# Binder variants against a DUF190 domain-containing protein

The target is a DUF190 domain-containing protein from Pseudomonadota.

Target sequence: MNGYQLTFFTQQDRKHHSLPLAEWLLQEARRLGIHGATLLTAAEGYGHSGRIHSAHFFELADQPVEVTMALSEGEANAIFQRLRDENINVFYVKTPIEYGMSHDR

Starting binder: SSEALLKKMTKEQLLGYIGFLTKFYANRLKKLVKTIKKSIKEGKGKLTEEEEREYIEAGEKIISEYIKAVSATIKALNQ

Computed backbone of the complex, before any changes:
Amino acid sequence: MNGYQLTFFTQQDRKHHSLPLAEWLLQEARRLGIHGATLLTAAEGYGHSGRIHSAHFFELADQPVEVTMALSEGEANAIFQRLRDENINVFYVKTPIEYGMSHDR
Amino acid sequence: SSEALLKKMTKEQLLGYIGFLTKFYANRLKKLVKTIKKSIKEGKGKLTEEEEREYIEAGEKIISEYIKAVSATIKALNQ
């Protein structure tokens, strides 16, 4: 099939209606029947070595995250309509791809 | 962001991605300033030695991550 790789760039601490925006995006993709959405996070943990940290230490731990999915133009239009309905402004990259099931070759 | 995705981006998309990175890391620095202000208020005008060390390290990490990500994106612009 011809379609798109759609990637949304956000951060762990960004919220939409008390959900992380990345989680809201995954839920919306599932609701719209988009079968392949993946959350990508930085692998580096904010290290705990058993030290006692100052009171505000963990407030500084925000990390970039990406939500990426393979979808049709129609599915892309649907998720962008949801972003408009919710007044969400988020950076995205959409690139053309060919995708499908290997049995269909 | 994976290196593979950077290679697929157009020049316009790569410039937009630098914009996202700049906004994200600027917001992290703003949070650091807010956190320092909270600690100063709670400590009656002083940071503890632990707070000082943690905030210096956080600032260094934020700037280092930004430079690394932007550098990779600039390299992709030239390909």
């Amino acid at each position: 099939m011809n379609g798109y790789q759609l990637t949304f760039f956000t951060q762990q601490d960004r919220k939409h209606h008390s959900l992380p925006l990345a989680e809201w995006l995954l839920q919306e993709a599932r609701r719209l029947g988009i079968h392949g959405a993946t959350l990508l996070t930085a692998a580096e943990g904010y290290g705990h070595s058993g030290r006692i940290h100052s009171a505000h230490f963990f407030e500084l731990a925000d990390q970039p995250v990406e939500v990426t999915m393979a979808l049709s133009e129609g599915e892309a239009n649907a998720i962008f309509q949801r972003l408009r309905d919710e007044n969400i402004n988020v950076f995205y990259v959409k690139t053309p791809i060919e995708y499908g099931m290997s049995h269909d070759r | 962001s994976s290196e593979a995705l950077l290679k697929k981006m157009t020049k316009e998309q790569l410039l937009g991605y630098i914009g996202f990175l700049t906004k994200f890391y600027a917001n992290r620095l703003k949070k650091l300033v807010k956190t320092i202000k909270k600690s100063i208020k709670e400590g009656k005008g002083k940071l503890t030695e632990e707070e000082e060390r943690e905030y210096i390290e956080a600032g260094e990490k934020i700037i280092s991550e930004y430079i690394k990500a932007v550098s990779a994106t600039i390299k992709a612009l030239n390909q």

All structures and binding outcomes here are computed predictions, and none has been measured in an experiment.

## Gln13→Ile

The Gln13→Ile mutant is predicted to be strongly destabilizing for binding. Gln13, in the binder's second helix, rests against target Val93 and hydrogen-bonds to the backbone of target Lys94, both in a strand. An isoleucine side chain cannot make that bond, which may explain the loss, but the mutant's placement is too uncertain to read new contacts from. The starting design remains the running best.

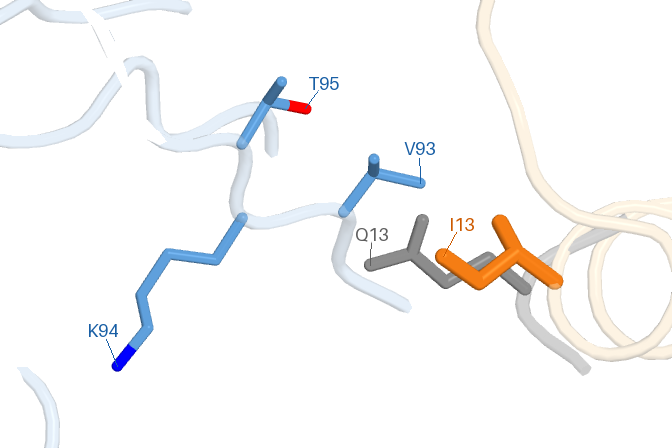
Gln13→Ile beside target Val93, Lys94 and Thr95, with the old side chain gray, the new one orange and target residues blue. These views use one predicted model apiece and draw its polar contacts as dashes; the description keeps to bonds found in a majority of the models.

## Gly16→Ser

Judged against the running best, Gly16→Ser confers essentially no change in predicted binding. In the second helix, serine turns a glancing contact with target Phe91 into real packing. However, binder Phe20 loses target Thr10, and binder Phe24 loses target Asp62 and Gln63, perhaps cancelling the gain. Gly16 stays.

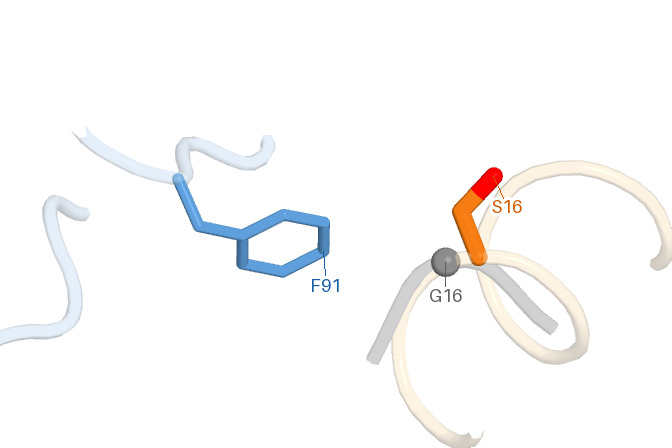
Gly16→Ser beside target Phe91.

## Ser1→Asn

With Ser1→Asn, predicted binding stays about level with the running best. The binder's N-terminal serine only grazes target Glu66, and asparagine just brushes target Leu40. Neither appears to contribute much in this pose, and Ser1 is retained.

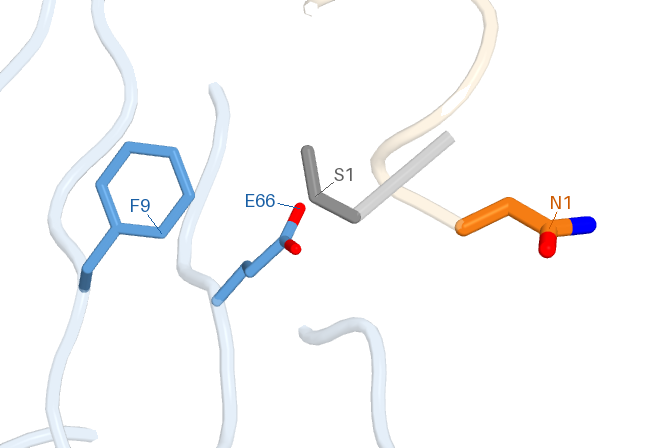
Ser1→Asn with target Phe9 and Glu66.

## Glu54→Leu

The computed verdict on Glu54→Leu is neutral for binding. Glu54, in the binder's third helix, hydrogen-bonds to target His53 and Ser54 and lies against target Phe57. Leucine keeps only the Phe57 contact. Meanwhile, binder Lys31 trades packing with target Glu59 for a salt bridge to target Asp62, and binder Thr35 leaves target Leu60. The glutamate's bonds seem either dispensable or compensated, and the replacement is set aside.

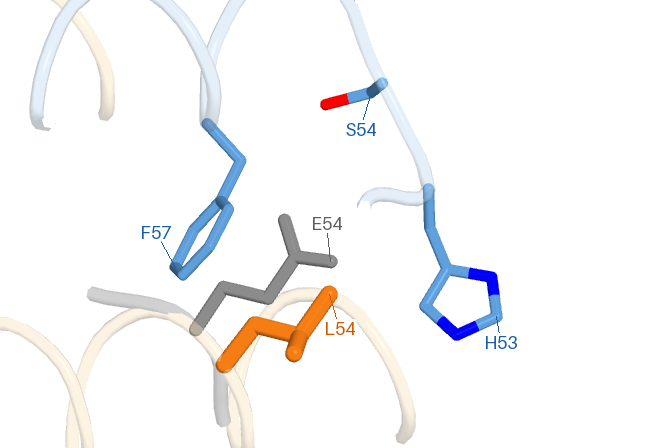
Glu54→Leu beside target His53, Ser54 and Phe57.

## Glu42→Gln

Against the running best, Glu42→Gln makes no appreciable difference to modelled binding. Glu42, late in the binder's second helix, touches and hydrogen-bonds to target His56, whereas glutamine hardly reaches it. That pairing therefore seems to add little. Glu42 stays.

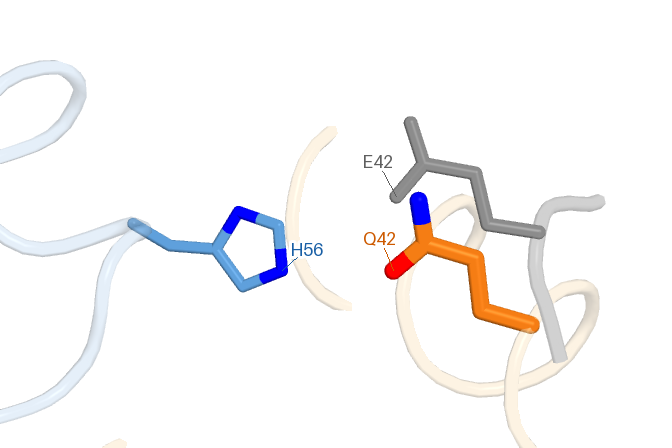
Glu42→Gln beside target His56.

## Ala58→Leu

For Ala58→Leu, predicted binding remains much as it is in the running best. The larger side chain reaches from the third helix to target Leu60, which alanine only skims. In exchange, binder Glu42 loses its packing with target His56, and binder Glu54 loses hydrogen bonds to target His53 and the Ser54 backbone. The added bulk brings no net benefit, so Ala58 stays.

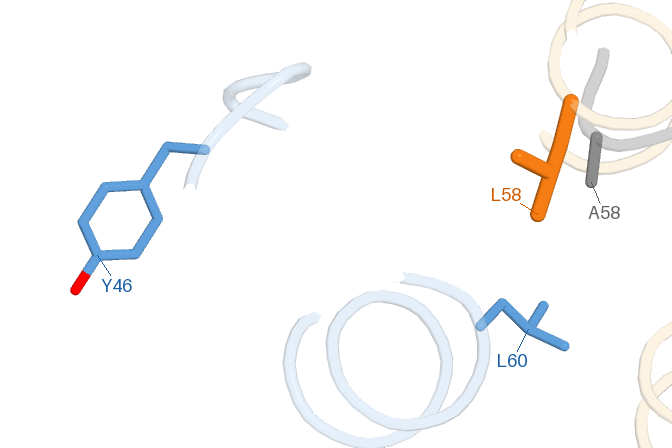
Ala58→Leu with target Tyr46 and Leu60.

## Glu42→Arg

The Glu42→Arg mutant is predicted to be neutral for binding. Arginine gives up the hydrogen bond to target His56 and scarcely meets it. Binder Glu54 also loses hydrogen bonds to target His53 and Ser54, and binder Tyr55 leaves target Leu60. Tolerance of a reversed charge again suggests that position 42 matters little. The running best is unchanged.

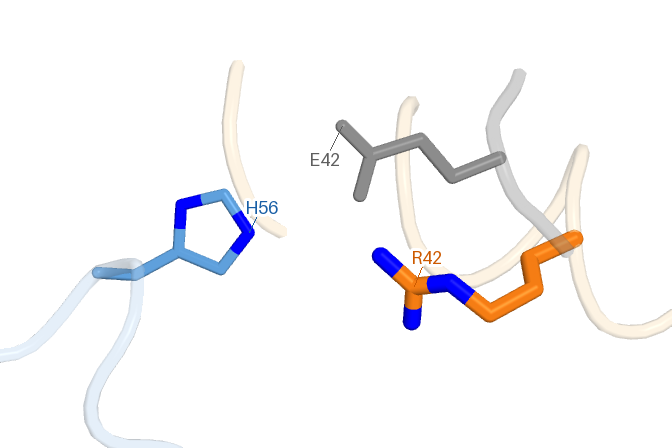
Glu42→Arg beside target His56.

## Leu5→Asn

Compared with the running best, Leu5→Asn confers no real change in expected binding. Leu5, in the binder's first helix, lies across target Thr7 and Phe9, while asparagine hydrogen-bonds to target Glu66 instead. This patch of strands offers both nonpolar and polar partners, which may be why either residue serves. Leu5 is kept.

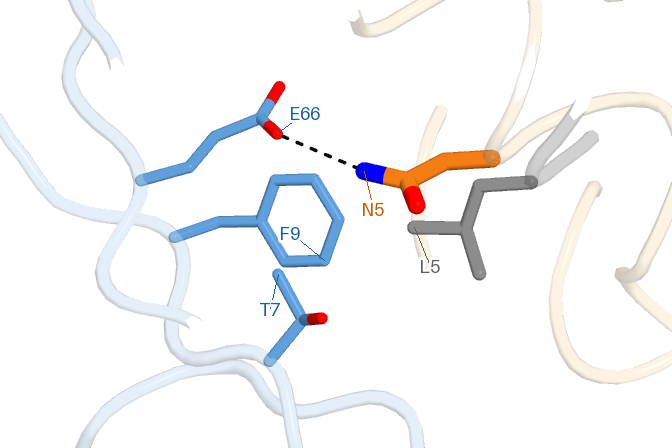
Leu5→Asn with target Thr7, Phe9 and Glu66.

## Glu51→Trp

With Glu51→Trp, computed binding holds roughly steady. Glu51, in the binder's third helix, makes only marginal contact with target Ser54, and even tryptophan merely brushes Ser54 and nearby His56. Binder Arg28, Lys31 and Thr35 lose contacts with target Asp62, Glu59 and Leu60, respectively, at no evident cost. The position looks too peripheral to use a large ring, and Glu51 stays.

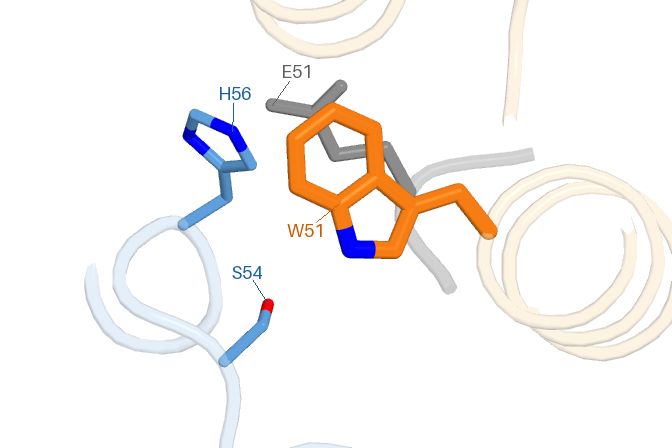
Glu51→Trp with target Ser54 and His56.

## Gln13→Lys

The predicted verdict on Gln13→Lys is destabilizing for binding. Lysine abandons target Val93 and the Lys94 backbone, leaning instead on target Phe91 and bonding to the backbone of target Tyr92. Binder Arg28 also loses its hydrogen bond to the target's Leu60 backbone. A bond elsewhere along this stretch apparently cannot substitute for the one made by glutamine's neutral amide. Gln13 is retained.

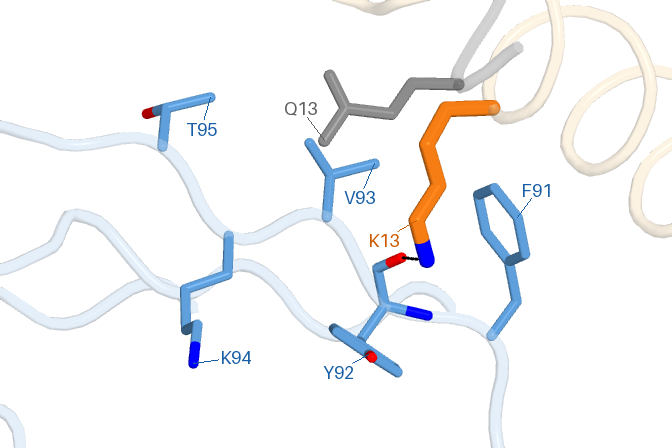
Gln13→Lys along the target stretch from Phe91 to Thr95.

## Ser1→Met

Judged against the running best, Ser1→Met leaves predicted binding about the same. Where serine only grazes target Glu66, methionine bonds to it through the binder backbone and lays its side chain against target Phe9. The contacts do not explain why these additions bring no gain. Ser1 stays.

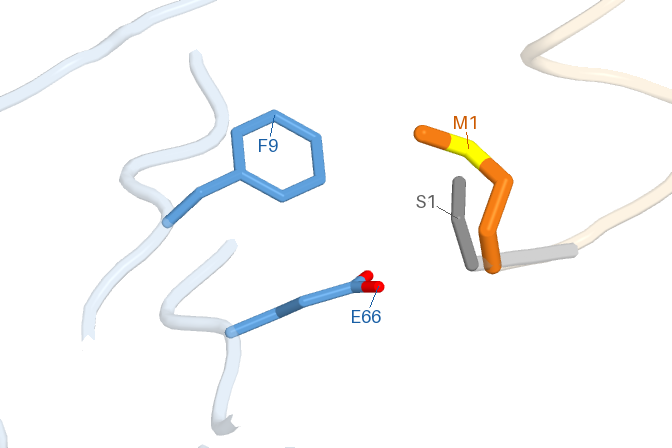
Ser1→Met with target Phe9 and Glu66.

## Gln13→Trp

With Gln13→Trp, predicted binding deteriorates sharply relative to the running best. No reliable bound arrangement emerges, so the cause can only be inferred. The bulky, rigid ring probably cannot reproduce glutamine's fit against target Val93 and the Lys94 backbone, a shortcoming it would share with isoleucine and lysine. Gln13 stays.

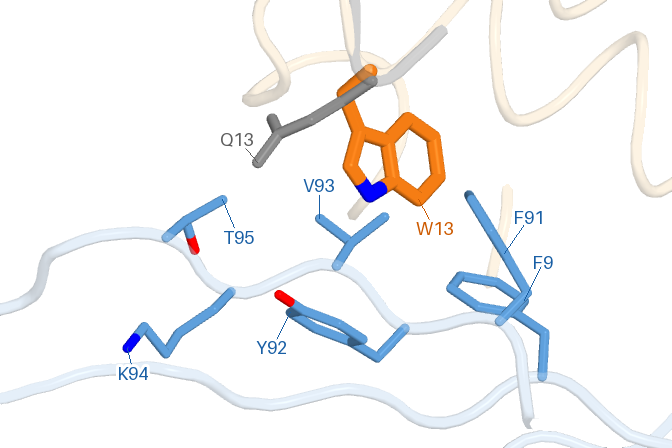
Gln13→Trp, laid onto the earlier design's pose, with target Phe9 and Phe91 through Thr95.

## Phe20→Trp

The Phe20→Trp mutant is predicted to be stabilizing for binding. Phe20, in the binder's second helix, sits among target Phe9, Thr10 and Phe91. Tryptophan keeps these neighbours, extends to target Pro64 and hydrogen-bonds to the Phe9 backbone. Farther away, binder Lys61 gains a hydrogen bond to the backbone of target Gly45.

The indole ring probably suits this site because it offers a broader face to the nonpolar residues and an NH donor to the strand backbone, which phenylalanine cannot supply. This mutant becomes the running best.

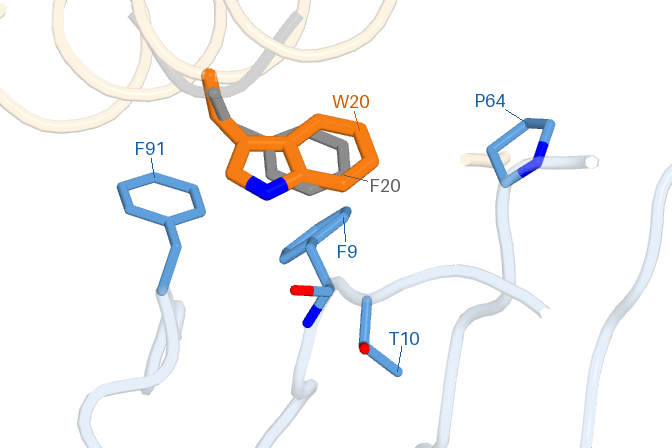
Phe20→Trp among target Phe9, Thr10, Pro64 and Phe91.

## Arg28→Asn

Against the running best, which now carries Trp20, Arg28→Asn confers improved predicted binding. Arg28, in the binder's second helix, hydrogen-bonds to the backbone of target Asp62. Asparagine preserves that bond and also nestles against Ala61 and Asp62 in the target's loop. A short amide may fit more closely here, with less flexibility to lose on binding.

Shifts elsewhere may also contribute. Binder Lys8 gains target Thr95, binder Ala58 gains target Phe57, and binder Lys31 moves from target Glu59 to Leu60. Binder Leu32 leaves target Leu60, and binder Trp20 leaves target Pro64, suggesting that the proline contact is optional. Asn28 is carried forward with Trp20.

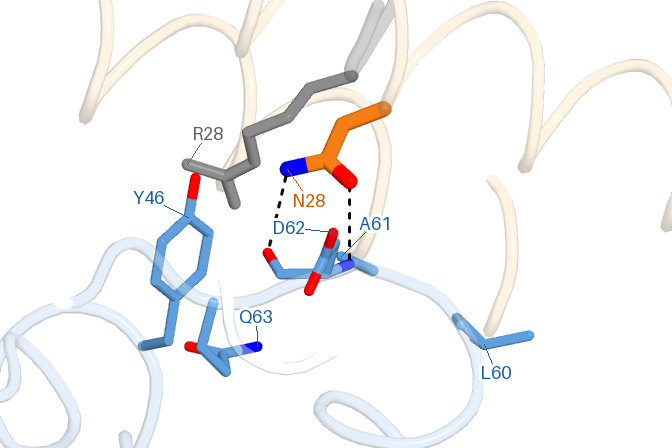
Arg28→Asn with target Tyr46 and Leu60 through Gln63.

## Lys61→Phe

For Lys61→Phe, modelled binding persists essentially unchanged. Lys61, in the binder's third helix, lies along target Tyr46 and Phe57. Phenylalanine keeps Phe57 and swaps Tyr46 for target Ala61, while binder Glu57 picks up target His53 and Phe57.

Losses may offset these gains: binder Trp20 no longer bonds to the target's Phe9 backbone, and binder Lys8 and Lys31 leave target Thr95 and Leu60, respectively. Lys61 stays.

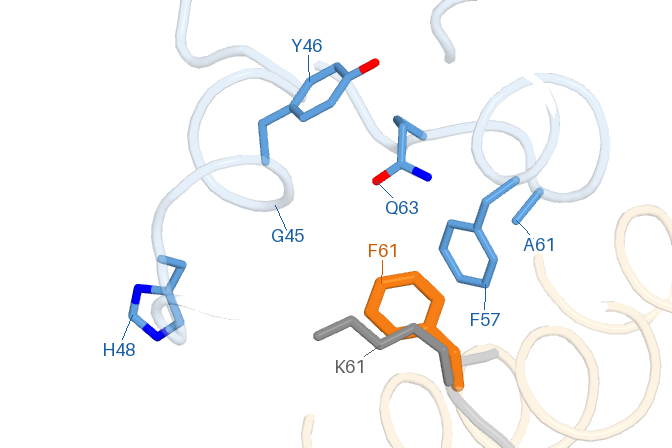
Lys61→Phe with target residues including Tyr46, Phe57 and Ala61.

## Ser1→Asn, revisited

On the current running best, Ser1→Asn is predicted to be destabilizing for binding. Binder Ser1 now rests against target Phe9 and bonds through its backbone to target Glu66, whereas asparagine finds no lasting contact.

The same replacement is neutral in the starting design, plausibly because the terminus there has little to lose. That explanation is tentative, since methionine makes similar contacts in that design without benefit. Ser1 is retained.

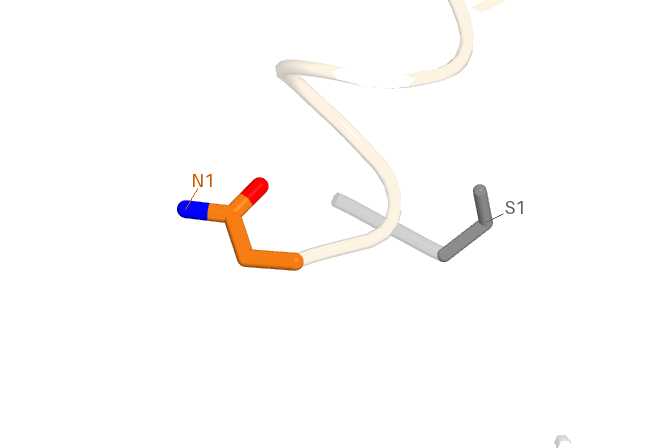
Ser1→Asn, with the old binder laid onto the new pose and no target residue near enough to draw.

## The resulting design

The overall best is Phe20→Trp + Arg28→Asn. It is predicted to bind far better than the starting design, and its interface is modelled with confidence.

Final binder: SSEALLKKMTKEQLLGYIGWLTKFYANNLKKLVKTIKKSIKEGKGKLTEEEEREYIEAGEKIISEYIKAVSATIKALNQ

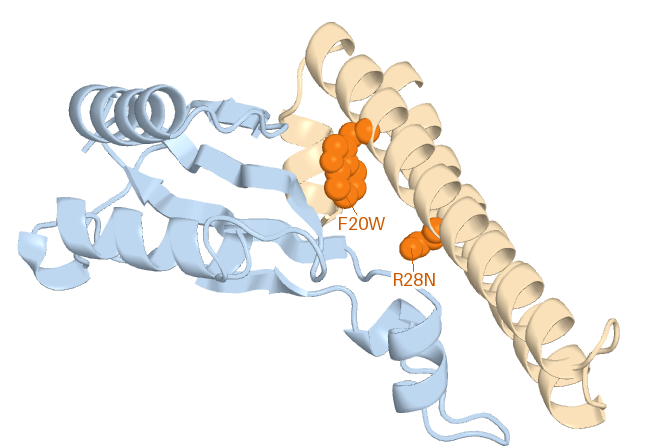
The whole final complex, with the target pale blue, the binder pale orange and the side chains that differ from the start as orange spheres.

## What this target wants from a binder

The predictions favor a second helix whose side chains combine close packing with hydrogen bonds to the target's backbone. Binder position 13 prefers glutamine, at target Val93 and Lys94. Position 20 prefers tryptophan, a large aromatic with a donor, among target Phe9, Thr10 and Phe91. Position 28 prefers compact asparagine over arginine, at target Ala61 and Asp62.

Alongside these, binder Tyr17 meets target Phe9 and Phe91, and binder Phe24 covers target Gln11 and Asp62 through Pro64. Both appear to support the interface, although no mutant tests them.

The predictions argue most strongly against isoleucine or tryptophan at binder position 13, and also against lysine there. They favor serine over asparagine at position 1 once the terminus engages the target, so a neutral replacement needs rechecking after other changes. They offer no reward for the hydrophobic replacements tried at binder positions 51, 54, 58 and 61, or for the changes at 5, 16 and 42, where contacts are mostly marginal or traded for others.